Scientist: The starting design is a nanobody against the lactose phosphotransferase system repressor from Coriobacteriia, possibly just one domain of it.

The target sequence is: MITNTIGGAMKSERHQAILNLLKQRHTVTVNGIAQGLGVSSMTVRRDLADLAAEGLITRVHGGAQLPHSAHGTTLSRVHTHDEKRHQNVQQKREAAKLAARYVKPGDSIFMGGGSTLELMCEYLPTRGIRVITNNAPLFSLLADNTEVDLYLIGGTYRRQTRVFTMPSSHNGFFGLTASKAFVSTTGIFGNEVFGSYMDSAMVLADALDRADERYIVTDGEKVGRRDFYAFTTLDRIDAVFINPDTAPDQLEALRSWTTVVTE

The starting nanobody is: QLQLVESGGGLVQAGGSMRLSCAASGFTDFNSVGWHRQAPGKQRELVAKIGPQATYYDDSVKGRFTISRDNTKNTVYLQMNSLKVEDTAVYYCAAGRITRDGSALYWGQGTQVTVSS

How does it sit?

Colleague: Structures and outcomes here are all computed, with each effect judged from a predicted interface and nothing measured in a lab. Numbering runs sequentially along each chain, without an antibody scheme.

In the binder's CDR2, K49 forms a salt bridge with target D238, Y56 lies against target D235 and R236, and A54 meets target W257. In CDR3, I98 nestles against target Y102, Y215 and T259, while S103 hydrogen-bonds to target E213 and Y215. Framework residues L46 and W107 touch target R214 and D212, respectively. This is our template until a mutant betters it.

Scientist: What happens with T55→R and Y56→L in the binder's CDR2?

Colleague: Predicted binding is much weaker. T55 only grazes target D235, whereas Y56 rests on both D235 and R236. The mutant cannot be placed reliably, so its contacts are unknown. Losing the broad aromatic ring may hurt, but the long, charged arginine could also be responsible.

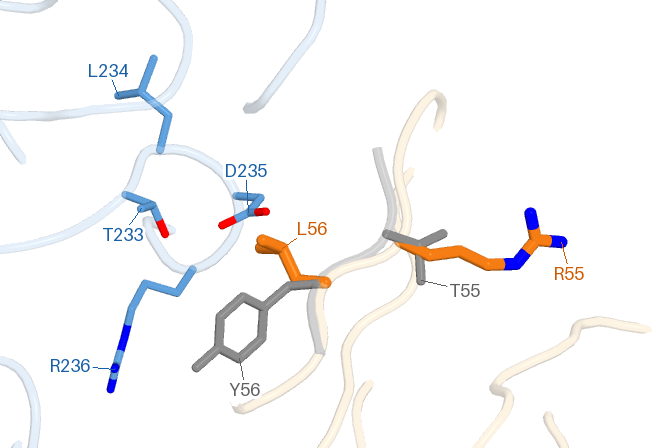
Y56→L and T55→R are overlaid on the template's pose, with old side chains gray, new ones orange, and target T233, L234, D235 and R236 blue. Each close-up shows one of several predicted models, with close polar atoms joined by dashes; some don't hold up in repeat predictions, and the text doesn't count them.

Scientist: And A104→D alone, in CDR3?

Colleague: That weakens predicted binding greatly. The swap adds a negative charge where alanine has no consistent target contact, and no dependable pose emerges. The contacts don't explain the loss.

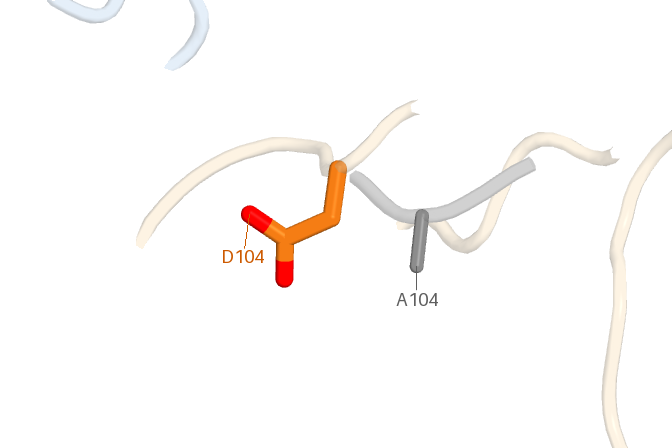
A104→D is shown, with no target residue near enough to draw.

Scientist: What about I98→V with R100→L, in the same loop?

Colleague: The mutant is predicted to bind far more weakly, and its placement is uncertain. Valine is shorter than isoleucine and may cover target Y102, Y215 and T259 less well. Binder R100 bonds through its backbone to target R101 and leans on target E263, an acidic neighbour that may suit leucine poorly. Either swap could be at fault.

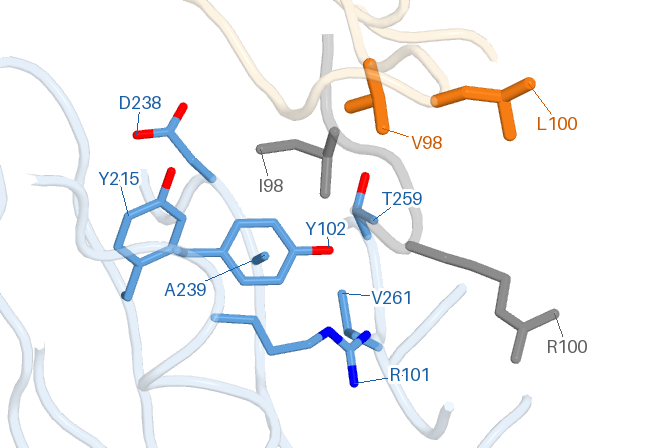
I98→V and R100→L are laid onto the template's pose near target R101, Y102, Y215 and T259.

Scientist: How do A54→V and T55→M fare in CDR2?

Colleague: Modelled binding is again much weaker. In the template, the small A54 sits against target W257 and T55 skims target D235. Both replacements are bulkier, so crowding is plausible, though there is no trustworthy pose to show it.

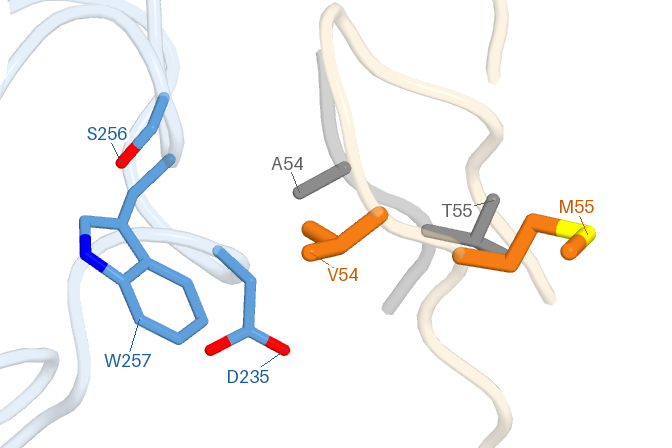
A54→V and T55→M appear beside target D235, S256 and W257.

Scientist: Suppose A104→D comes together with L105→Y in CDR3?

Colleague: Predicted binding is stronger, and both swaps enter the template. Binder L105 lay against target D212 and E213. The tyrosine keeps E213 and reaches target D238, adding a hydrogen bond that leucine's side chain cannot make. Meanwhile binder K49 loses its salt bridge to D238 and its packing against target R236, and D104 finds no regular partner. Since A104→D alone does badly, the tyrosine makes the difference in this background.

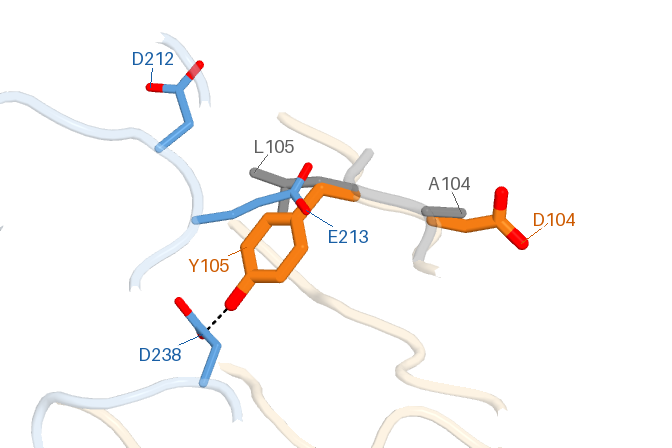
L105→Y and A104→D are shown with target D212, E213 and D238.

Scientist: What does G96→L do in CDR3?

Colleague: It strengthens predicted binding and is carried forward. Glycine made no lasting contact, whereas leucine lies against target E213 and D238. Binder K49 regains its salt bridge to D238 and its contact with target R236, and also bonds to that arginine's backbone, while Y105 lets go of D238. Even acidic side chains have carbon stems to pack against, so leucine probably fills unused space. It may also stiffen the loop.

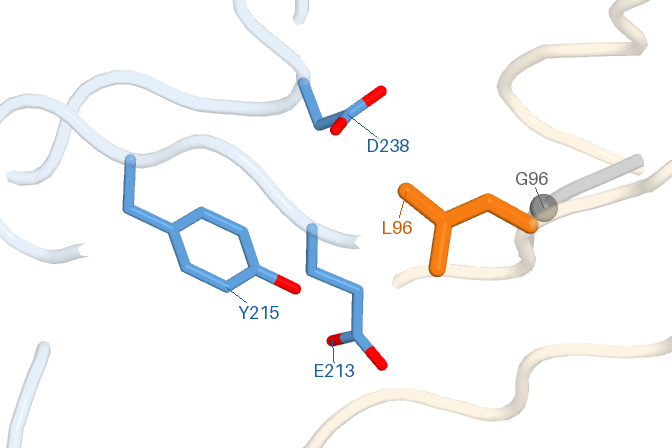
G96→L is shown beside target E213, Y215 and D238.

Scientist: And Y105→T on that template?

Colleague: Predicted binding is essentially unchanged, so the template keeps tyrosine. Y105 contacts target D212 and E213 and bonds to the D212 backbone, while threonine instead hydrogen-bonds to E213. With L96 present, the large ring seems dispensable.

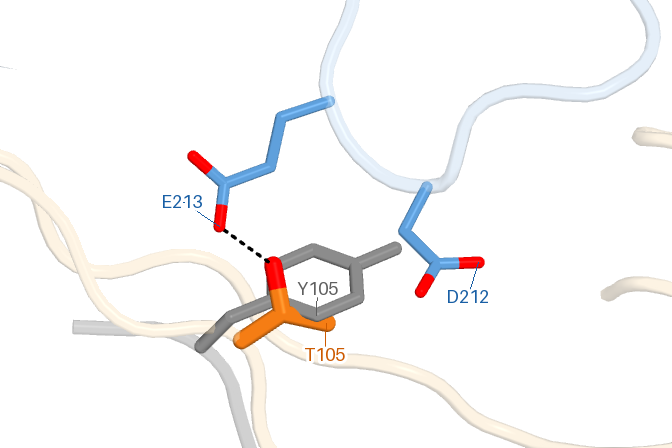
Y105→T appears next to target D212 and E213.

Scientist: How about T55→V in CDR2 with R100→M in CDR3?

Colleague: Expected binding stays level, and neither is kept. Valine, similar in shape to threonine, brushes target D235 just as lightly. Methionine preserves the backbone hydrogen bond to target R101, which needs no particular side chain. That suggests the positive charge at binder position 100 is not essential.

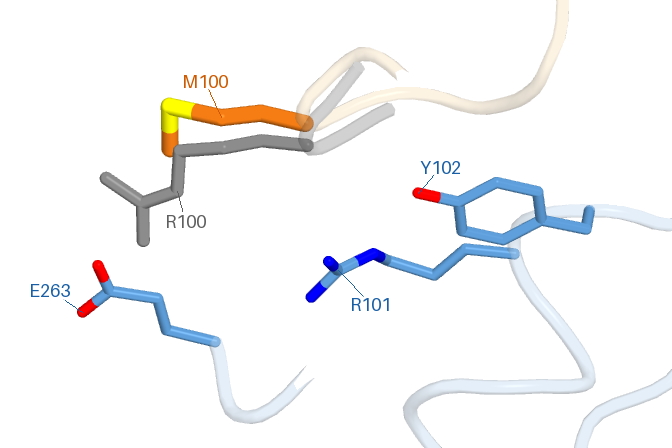
R100→M is shown with target R101, Y102 and E263.

Scientist: What comes of F30→I in CDR1 with Y105→L in CDR3?

Colleague: This mutant has stronger predicted binding and becomes the template. Leucine still rests on target D212 and E213 but gives up the bond to the D212 backbone. Neither residue at binder position 30 consistently touches the target. The contacts offer no clear reason for the gain, and neither swap can be credited alone. Notice that D104 with L105, so poor in the starting background, is tolerated in this one.

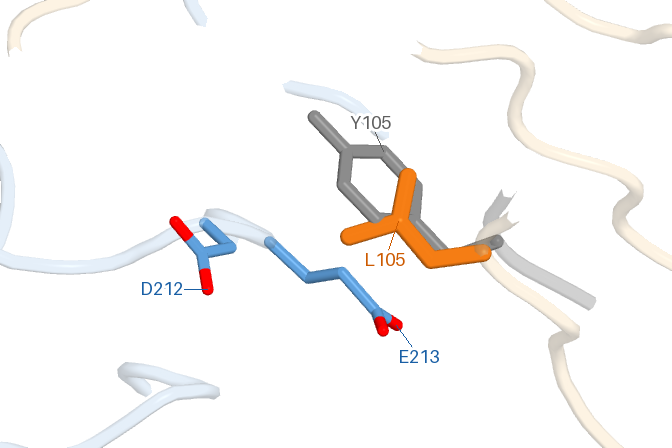
Y105→L is drawn beside target D212 and E213.

Scientist: What if CDR3 takes L96→Y and L105→R?

Colleague: Binding is predicted to be far weaker, so both leucines stay. Each new side chain bonds to the backbone of target D212, and the arginine also forms a salt bridge with that residue. However, Y96 keeps target D238 while losing E213, and binder K49 loses its bond to the backbone of target R236. The new polar contacts may not repay the disturbed fit and the cost of shedding water.

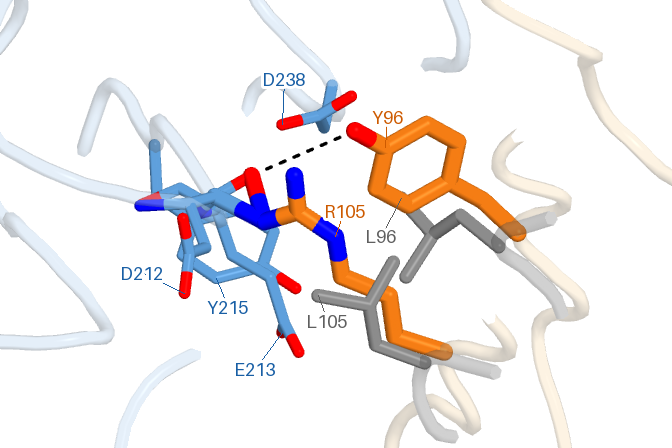
L105→R and L96→Y appear with target D212, E213, Y215 and D238.

Scientist: And I98→L with D104→E, also in CDR3?

Colleague: There is no appreciable change in predicted binding, and the template stands. Leucine covers target Y102 and T259 as isoleucine does, and glutamate, like aspartate, has no stable partner. Binder S103 loses its hydrogen bond to target Y215 without an evident net cost. Both swaps conserve side-chain character, which probably explains the tolerance.

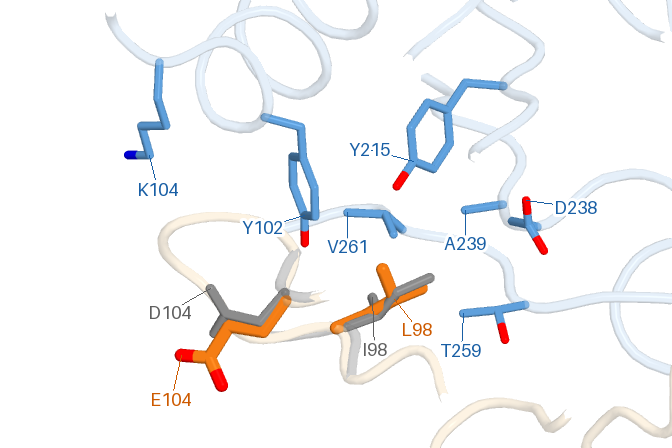
I98→L and D104→E are shown near target Y102, K104, Y215 and T259.

Scientist: What does A54→L do by itself in CDR2?

Colleague: It makes modelled binding much weaker, so alanine remains. Leucine retains target W257 and also touches target D235, but binder K49 loses both its packing and its hydrogen bond with target R236. The extra bulk probably nudges CDR2 out of position, which would also fit the earlier mutant containing A54→V.

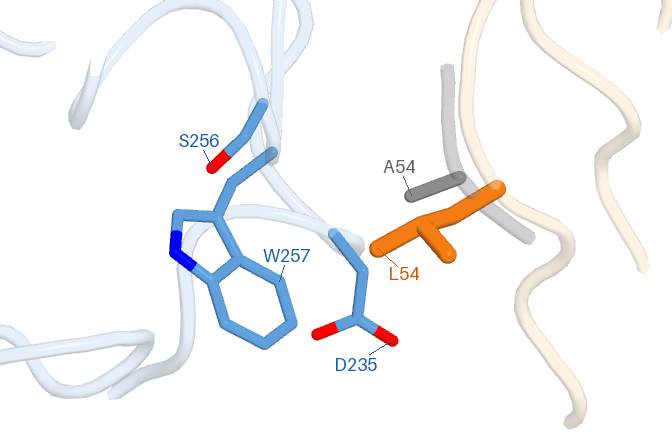
A54→L is drawn with target D235, S256 and W257.

Scientist: How does N31→L in CDR1 fare with Y56→E in CDR2?

Colleague: Predicted binding comes out far weaker, and the template is unchanged. Binder N31 hydrogen-bonds to target T259, whereas leucine touches target D238 instead. Y56 lies on target D235 and R236 and bonds to R236, and glutamate trades this for salt bridges to target R214 and R236.

The whole binder seems to shift. Its Q43 now reaches target G175 and T177, and its L46 leaves target R214. Its K49 loses bonds to the backbone of target D235 and R236 and approaches the like-charged R214. That rearrangement may outweigh the salt bridges, though either swap could cause it.

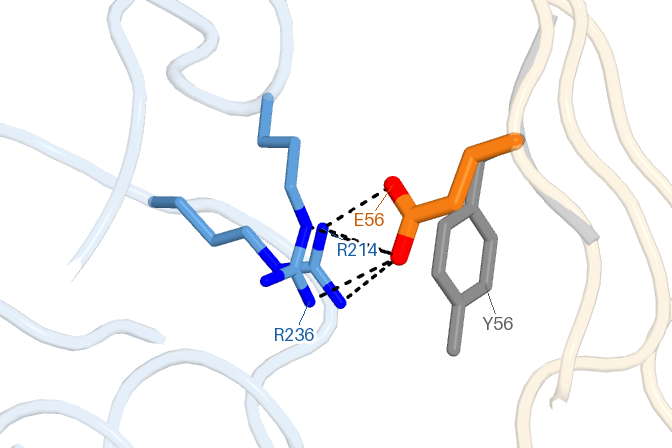
Y56→E is shown by target R214 and R236, with the old binder laid onto the new pose.

Scientist: And Y56→F in CDR2 with S103→R in CDR3?

Colleague: Much weaker binding is predicted, with no reliable pose, so neither is adopted. Phenylalanine lacks the hydroxyl that presumably bonds to target R236. Binder S103 sits against target Y102 and bonds to target E213 and Y215, where arginine may be too large despite its attraction to glutamate. The two effects can't be separated.

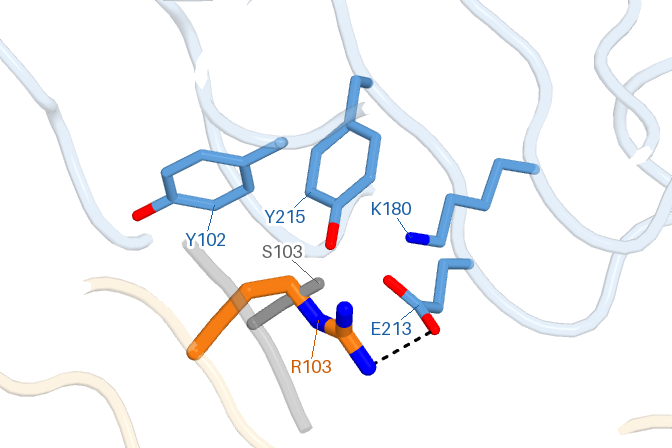
S103→R appears among target Y102, K180, E213 and Y215.

Scientist: Which design ranks highest overall?

Colleague: The one carrying F30→I, G96→L and A104→D, with position 105 back at leucine. Its predicted binding is far stronger than the start's, and its interface is confidently modelled.

Its sequence is: QLQLVESGGGLVQAGGSMRLSCAASGFTDINSVGWHRQAPGKQRELVAKIGPQATYYDDSVKGRFTISRDNTKNTVYLQMNSLKVEDTAVYYCAALRITRDGSDLYWGQGTQVTVSS

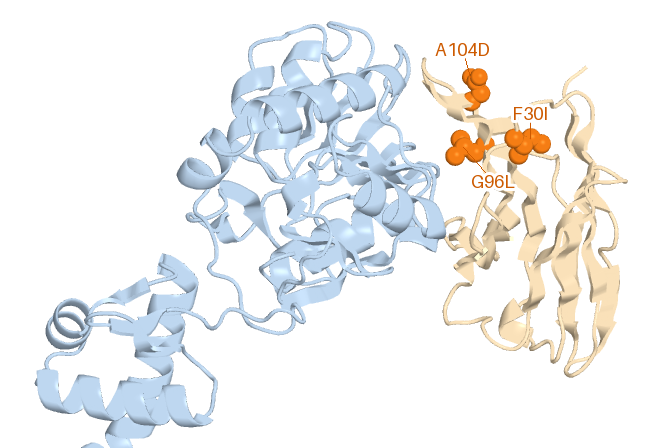
The whole final complex shows the target in pale blue and the binder in pale orange, with side chains that differ from the start as orange spheres.

Scientist: So what does this target want from a binder?

Colleague: The predictions favor aliphatic packing from CDR3: leucine at 96 against target E213 and D238, and isoleucine or leucine at 98 against target Y102 and T259. Binder position 105, beside target D212 and E213, accepts leucine, tyrosine or threonine depending on its background.

In CDR2, they favor a small residue at 54 against target W257, tyrosine at 56 over target D235 and R236, and K49 free to reach target D238 and the neighbouring backbone. The binder's small polar S103 and N31 supply hydrogen bonds and look worth keeping, although their evidence, like that for Y56, comes from paired swaps. Its framework completes the interface, with R44 and W107 at target D212 and L46 at target R214.

Avoid bulk at binder position 54, and be wary of adding charges merely to complement this charged surface. Mutants that gain salt bridges while disturbing the existing packing and K49's hydrogen bonds are predicted to bind much more weakly.